User: The target is an Rrf2 family transcriptional regulator from Alphaproteobacteria: MRLTSYTNYALRTLMFAALDAPALVRVQDVAEAHGISRTHLVKCVHHLGQWGYLENVRGRGGGFRLARPAEAITVGEIVRRTEEGFAETPVDPAATAADRRLDASFETAQAAFLAVLDRRTIRDITFNDDELRAALGLSGPAA

The starting binder is a nanobody: QVQLQESGGGLVQAGGSLRLSCAASGNISSSETMGWYRQAPGKEREFVAAILGDGRAYYADSVKGRFTISRDNAKNTVYLQMNSLKPEDTAVYYCASDGPDYWGQGTQVTVSS

Computed backbone of the complex, before any changes:
């Protein structure tokens, strides 16, 4: 299964912030470490801040850090927010019984997919991994 | 679309207790994270507490040991028990499923010295 690049950027940004917590993370450091467009990353950090996942600190030496503990941010809530295709569709009054049954099946499958991800946190996917730290461009071993 | 309604705020003396409630209408999965945020006058909105679908709870450092978040999935309701209240806890308290991009009216908590 493939999710959008935007969802990938959001999750990687949160993982980066979680591994480097409580230190501030700078957008340019993340962009350089991962070859992510600075423009896309700035937009992503802005949205994550707007949604209450990141705290932005202005000024010299500024950056961002987690606004919620990594243990309190599920992968599912990020995917739900960043994947527009997971938005709830209004009931179509012209829908047939067959349409409604098919839609109910897809809604059930989507709910099961998100429920699995709702059990995974940013901490769970960033926990204690020297290879992950190296891949994200962070200095030093986790433990 | 899910509708969230906060209640239980009020005026209380320092050292006192309040219990906030957040009733959800609509389709919130029992697996979704629910949380409380607050905003004091002239300050940025801040995280207070979250409870995951499996019951794990997490708190901002400023409220650990004093506040307890809980959920009742049968009633589709989340609670914030606030004990040992301090004047610095004075704020409008908001609940949310996931991270909201719209903030409603909230419920006012005022702690007098």
């Amino acid at each position: 299964m493939r999710l959008t690049s935007y969802t990938n950027y959001a999750l990687r940004t949160l993982m980066f912030a979680a591994l480097d917590a409580p230190a501030l993370v700078r957008v340019q450091d993340v962009a350089e470490a991962h070859g992510i467009s600075r423009t896309h990353l700035v937009k992503c950090v802005h949205h994550l801040g707007q949604w209450g996942y990141l705290e932005n600190v202005r000024g010299r030496g500024g950056g961002f850090r987690l606004a919620r503990p990594a243990e309190a941010i599920t992968v599912g809530e990020i995917v739900r927010r960043t994947e527009e295709g997971f938005a709830e569709t209004p009931v179509d009054p012209a829908a047939t019984a067959a349409d409604r049954r098919l839609d109910a099946s897809f809604e059930t499958a989507q709910a099961a997919f998100l429920a699995v991800l709702d059990r995974r946190t940013i901490r769970d996917i960033t926990f204690n991994d020297d290879e992950l730290r190296a891949a994200l461009g962070l200095s030093g071993p986790a433990a | 679309q899910v509708q969230l309604q906060e209640s239980g705020g009020g005026l209380v003396q320092a050292g006192g207790s309040l219990r906030l409630s957040c009733a959800a209408s609509g389709n919130i999965s029992s697996s979704e994270t629910m949380g409380w945020y607050r905003q004091a006058p002239g300050k940025e909105r801040e995280f207070v507490a979250a409870i995951l679908g499996d019951g794990r709870a997490y708190y901002a450092d400023s409220v650990k040991g004093r506040f307890t978040i809980s959920r009742d999935n049968a009633k589709n309701t989340v609670y914030l028990q606030m004990n040992s209240l301090k004047p610095e806890d004075t704020a409008v308290y908001y609940c949310a499923s996931d991270g909201p991009d719209y903030w409603g009216q909230g419920t006012q908590v005022t702690v007098s010295s």

Where do they meet?

Model: The modelled site spans a target loop around Arg68 to Thr74 and helices bearing Glu77, Arg80, Arg81 and Asp118. The binder's framework residues Tyr37 and Phe47 join CDR2 against the loop, while CDR1 and CDR3 face the helices. Numbering is sequential along each chain, not by an antibody scheme. Every verdict on binding comes from scoring predicted structures, not from measurement.

User: What does Tyr58Phe do in the binder's CDR2?

Model: Predicted affinity is about unchanged, so Tyr58 stays. Either ring rests against the target's Glu71 and Ala72, suggesting that the hydroxyl adds little.

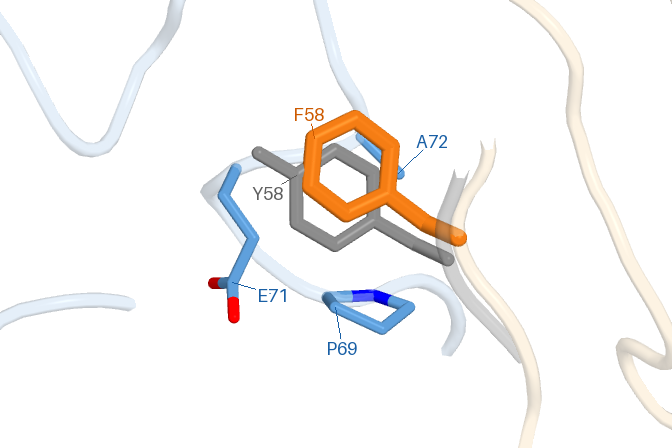
Tyr58Phe beside target Pro69, Glu71 and Ala72, with the old side chain gray, the new one orange and target residues blue. Only one of the repeated predictions is pictured each time, with dashes for its possible hydrogen bonds; a bond that most other predictions lack is treated as absent in the text.

User: And Thr33Asn + Leu52Tyr?

Model: The pair is predicted to weaken binding greatly and is dropped. Thr33 in CDR1 hydrogen-bonds to the target's Glu77, and Leu52 in CDR2 lies against its Ala72 and Thr74. The variant cannot be placed reliably. Larger side chains may crowd this patch, but their effects cannot be separated.

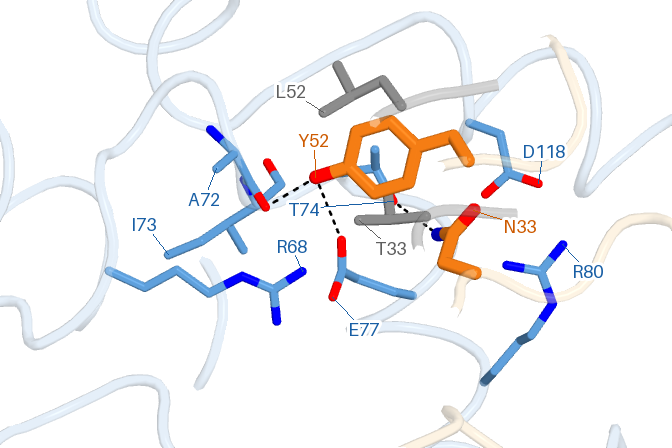
Thr33Asn + Leu52Tyr near target Ala72, Thr74 and Glu77.

User: What about Pro100Leu + Asp101Glu in CDR3?

Model: It gives a large predicted loss, and the starting design stands. Pro100 grazes the target's Gln50, Trp51 and Arg81, while Asp101 forms a salt bridge with that arginine. The variant keeps the negative charge but has no dependable binding mode, perhaps because the loop changes shape.

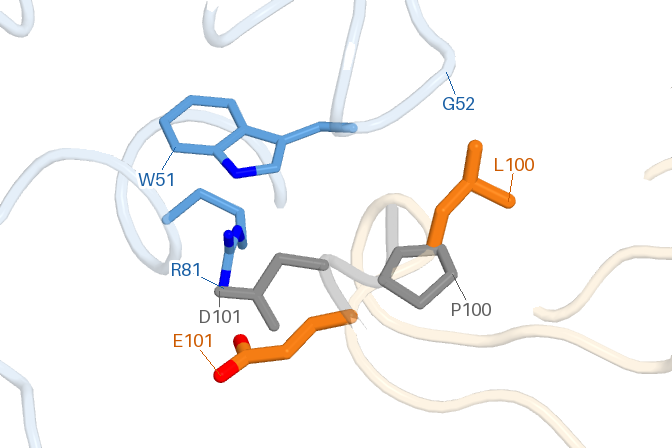
Pro100Leu + Asp101Glu with target Trp51, Gly52 and Arg81.

User: How does Asp101Pro fare?

Model: Predicted affinity increases, making this the best design so far. The salt bridge disappears, and proline makes no lasting target contact. Elsewhere, however, binder Tyr37 now meets target Gly52 and hydrogen-bonds to its backbone, while binder Ser97 gains a backbone hydrogen bond with target Arg81. Proline restricts the backbone, so it may help by shaping CDR3.

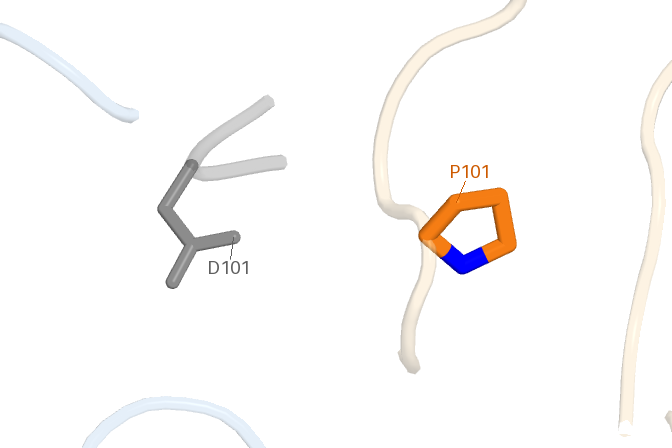
Asp101Pro, with the old binder laid onto the new pose and no target residue near enough to draw.

User: What happens with Glu32Ser + Pro100Arg?

Model: Together they are predicted to improve binding, and both carry forward. Glu32 in CDR1 lies against target Arg80 and forms a salt bridge with it, whereas serine only brushes Arg80 and Asp118. Pro100 has no stable contact at this stage, but Arg100 makes a backbone hydrogen bond with target Arg81. Binder Thr33 also settles against Glu77, and binder Trp103 bonds to the backbone of Gln50, though binder Tyr102 loses its packing against Arg81. Neither substitution can take the credit alone.

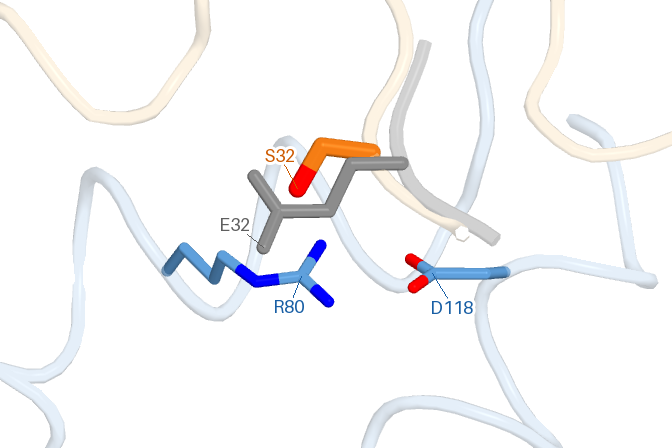
Glu32Ser beside target Arg80 and Asp118.

User: And Ser32Thr + Thr33Val?

Model: Predicted affinity decreases, so neither is kept. Thr32 makes no steady contact in place of serine's faint ones. Val33 touches the target's Thr74 and Glu77 but lacks the hydroxyl that bonds to Glu77, and binder Leu52 loses contact with Thr74. The missing hydrogen bond is a plausible cause, though this trial does not isolate it.

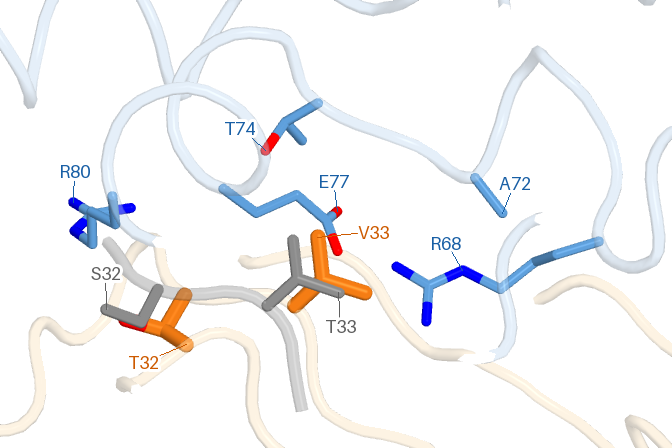
Ser32Thr + Thr33Val near target Thr74, Glu77 and Arg80.

User: What comes of Ser32Asp + Arg100Pro?

Model: This is predicted to impair binding severely and is discarded. Ser32's light contacts and Arg100's backbone bond give way to an uncertain pose. The variant differs from the earlier Asp101Pro design only in having aspartate rather than glutamate at 32, so the shorter acid is suspect, although the contacts do not explain why.

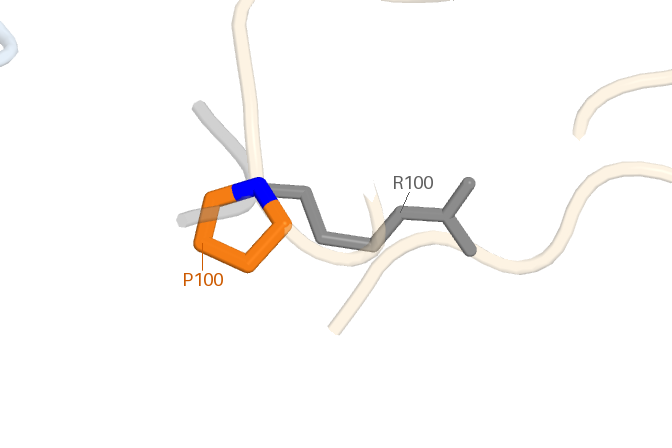
Arg100Pro, with no target residue close enough to draw.

User: How about Asn27His + Ser31Asp in CDR1?

Model: Predicted affinity falls steeply, and the pair is rejected. Either residue at 27 only skims target Glu88. Ser31 hydrogen-bonds to target Asp118, while Asp31 stays against it without that bond, putting two negative charges together. Repulsion is the likelier explanation.

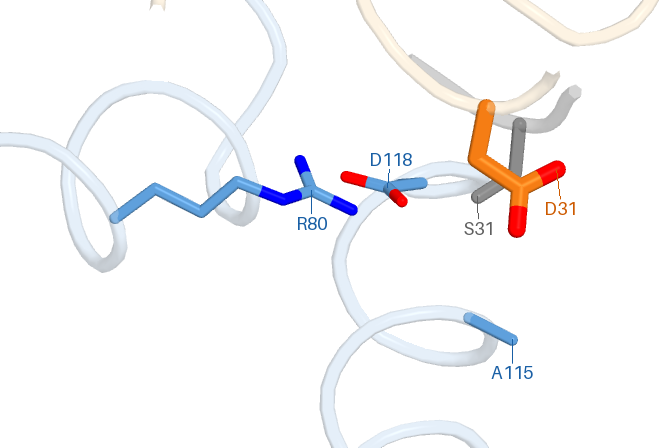
Ser31Asp with target Arg80, Ala115 and Asp118.

User: What does Ser31Tyr + Asp98Tyr give?

Model: A large predicted loss, leaving the best design so far unchanged. Ser31 bonds to target Asp118. Asp98 in CDR3 forms a salt bridge with target Arg80, while touching Glu77 and lying near the like-charged Asp118. With two tyrosines, no trustworthy pose emerges, possibly because the rings need too much room.

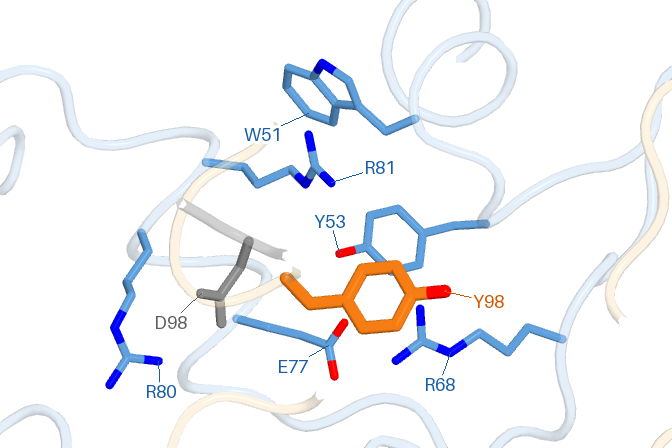
Asp98Tyr laid onto the earlier design's pose, near target Glu77, Arg80 and Arg81.

User: And Thr33Asp + Asp98His?

Model: Binding is predicted to weaken sharply, so both are set aside. The original residues both touch target Glu77, with Thr33 hydrogen-bonding to it, and the new contacts are uncertain. Aspartate at 33 could repel Glu77, and histidine at 98 cannot replace the salt bridge to Arg80.

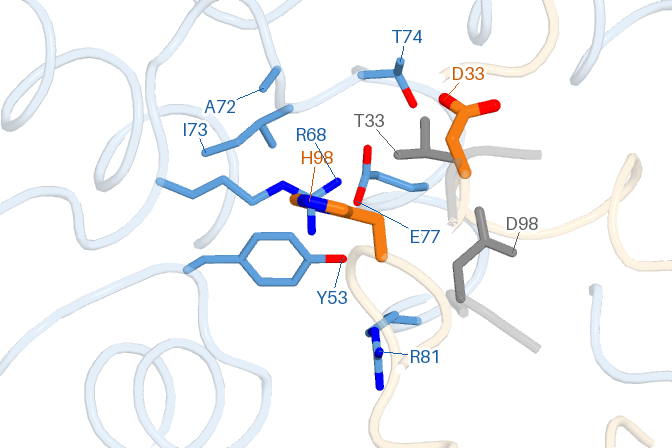
Thr33Asp + Asp98His laid onto the earlier design's pose, near target Thr74, Glu77 and Arg81.

User: What about Ser32Tyr + Asp98Gly?

Model: This pair is predicted to strengthen binding and becomes the best design so far. Tyr32 leans against target Arg80, which serine hardly reaches, and Gly98 replaces the salt bridge to Arg80 with a backbone hydrogen bond. The binder gives up Thr33's packing against Glu77, Leu52's against Thr74, and a bond from Arg100's backbone to Arg81. Adding a ring and removing an acid near the target's Glu77 and Asp118 may outweigh those losses, but their shares are unknown.

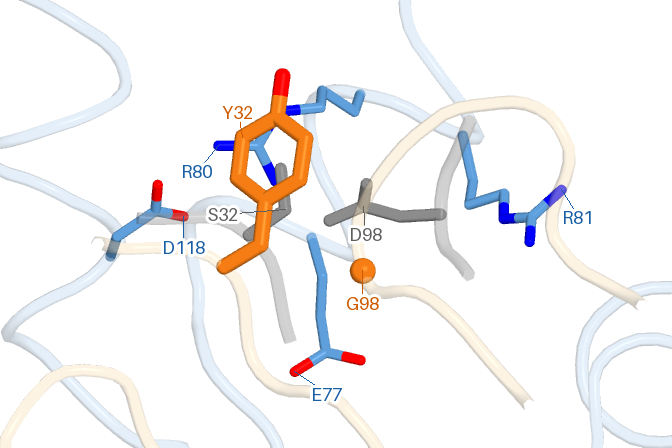
Ser32Tyr + Asp98Gly with target Glu77, Arg80, Arg81 and Asp118.

User: How does Leu52His do?

Model: Predicted affinity drops greatly, so leucine stays. It sits against target Ala72, whereas the histidine variant finds no reliable placement. A polar ring probably suits that small nonpolar contact poorly.

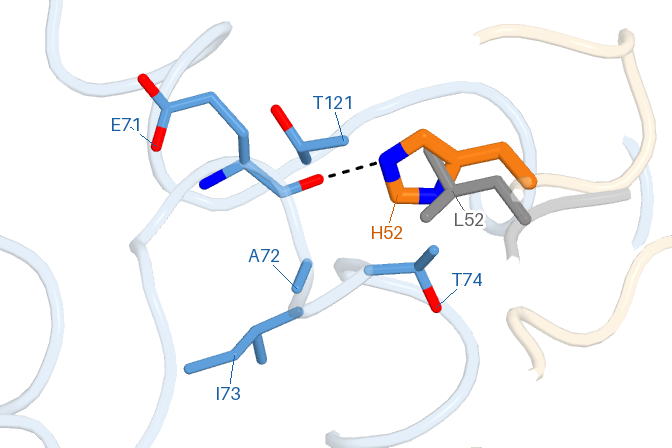
Leu52His near target Glu71, Ala72, Thr74 and Thr121.

User: And Leu52Tyr + Arg100Val?

Model: The predicted loss is large, and neither carries forward. Leu52 touches target Ala72, while Arg100 now hydrogen-bonds to the target backbone at Arg80 and Arg81 and rests against Ala87. The variant's pose is unresolved. Valine cannot make those side-chain bonds, but every trial with a ring at 52 fares badly, so tyrosine may be enough to explain it.

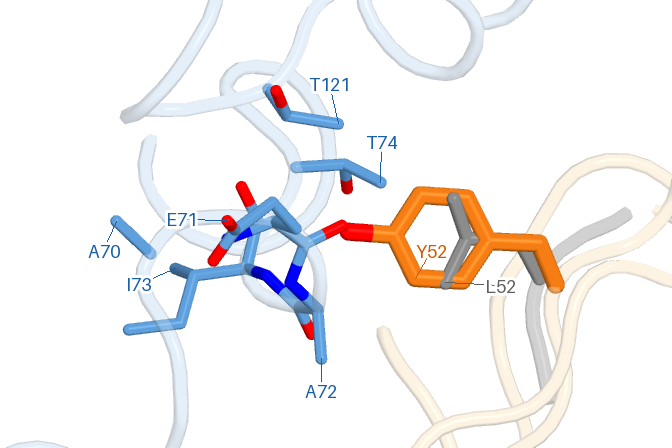
Leu52Tyr laid onto the earlier design's pose, near target Glu71, Ala72 and Thr74.

User: What is the effect of Tyr32Lys?

Model: It is predicted to impair binding heavily, and tyrosine is retained. The ring lies against target Arg80, while the lysine variant has no convincing pose. Losing that broad surface and bringing a positive charge near arginine may both contribute.

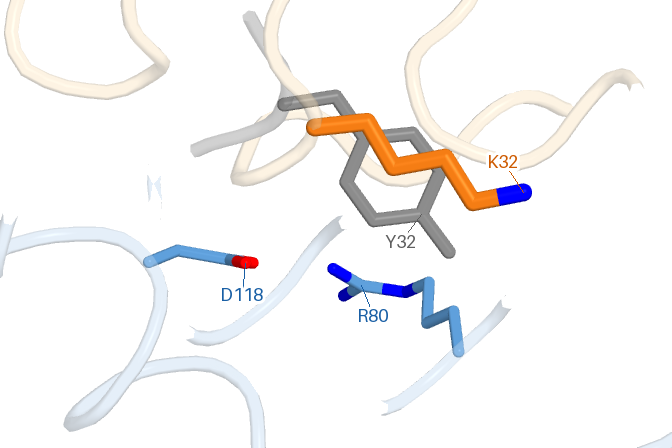
Tyr32Lys beside target Arg80 and Asp118.

User: What happens with Arg100Lys + Tyr102Trp in CDR3?

Model: There is a predicted gain, and both are kept. Lys100 holds none of arginine's contacts steadily. Tyr102 touches the target's Trp51, Tyr53 and Arg81 and hydrogen-bonds to Arg68, whereas Trp102 lies against Arg80 and Arg81. A broad indole can pair well with arginines, which may offset the lost bonds, but neither substitution is tested alone.

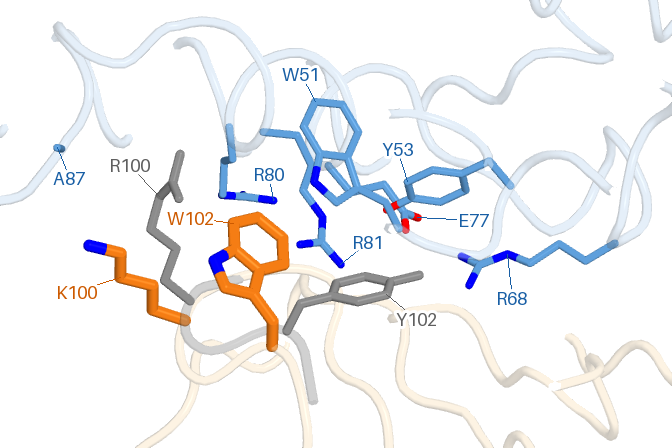
Arg100Lys + Tyr102Trp with target Trp51, Tyr53, Arg68, Arg80, Arg81 and Ala87.

User: Which design is best overall?

Model: The one from that trial: QVQLQESGGGLVQAGGSLRLSCAASGNISSSYTMGWYRQAPGKEREFVAAILGDGRAYYADSVKGRFTISRDNAKNTVYLQMNSLKPEDTAVYYCASGGKPWWGQGTQVTVSS

It differs from the start by Glu32Tyr + Asp98Gly + Pro100Lys + Asp101Pro + Tyr102Trp. Its predicted binding is far stronger, and its interface is modelled with confidence.

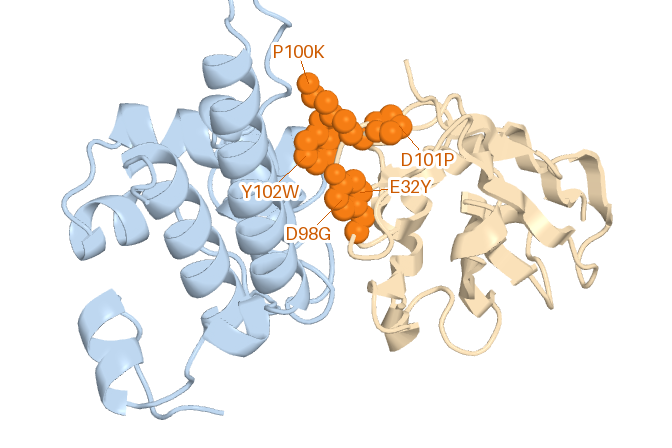
The final complex, with the target pale blue, the binder pale orange and side chains that differ from the start as orange spheres.

User: What does this target want from a binder?

Model: The predictions favor small hydroxyl side chains facing the target's acids, with binder Ser31 bonding to Asp118 and Thr33 to Glu77. Around the target's Arg80 and Arg81, they favor aromatic Tyr32 and Trp102 together with a backbone bond from Gly98, even at the cost of salt bridges. Pro101 appears to help indirectly.

Along the target loop, the best design keeps Tyr37 against Gly52 and Arg68, Phe47 against Arg68 and Pro69, and aliphatic Leu52 against Ala72. Either tyrosine or phenylalanine serves at 58, and binder Trp103 meets target Trp51.

The predictions argue against rings at 52 and lysine at 32. Less certainly, because the evidence comes from paired substitutions, they also disfavor aspartate at 31, 32 or 33, and giving up the small hydrogen-bonding side chains at 31 and 33.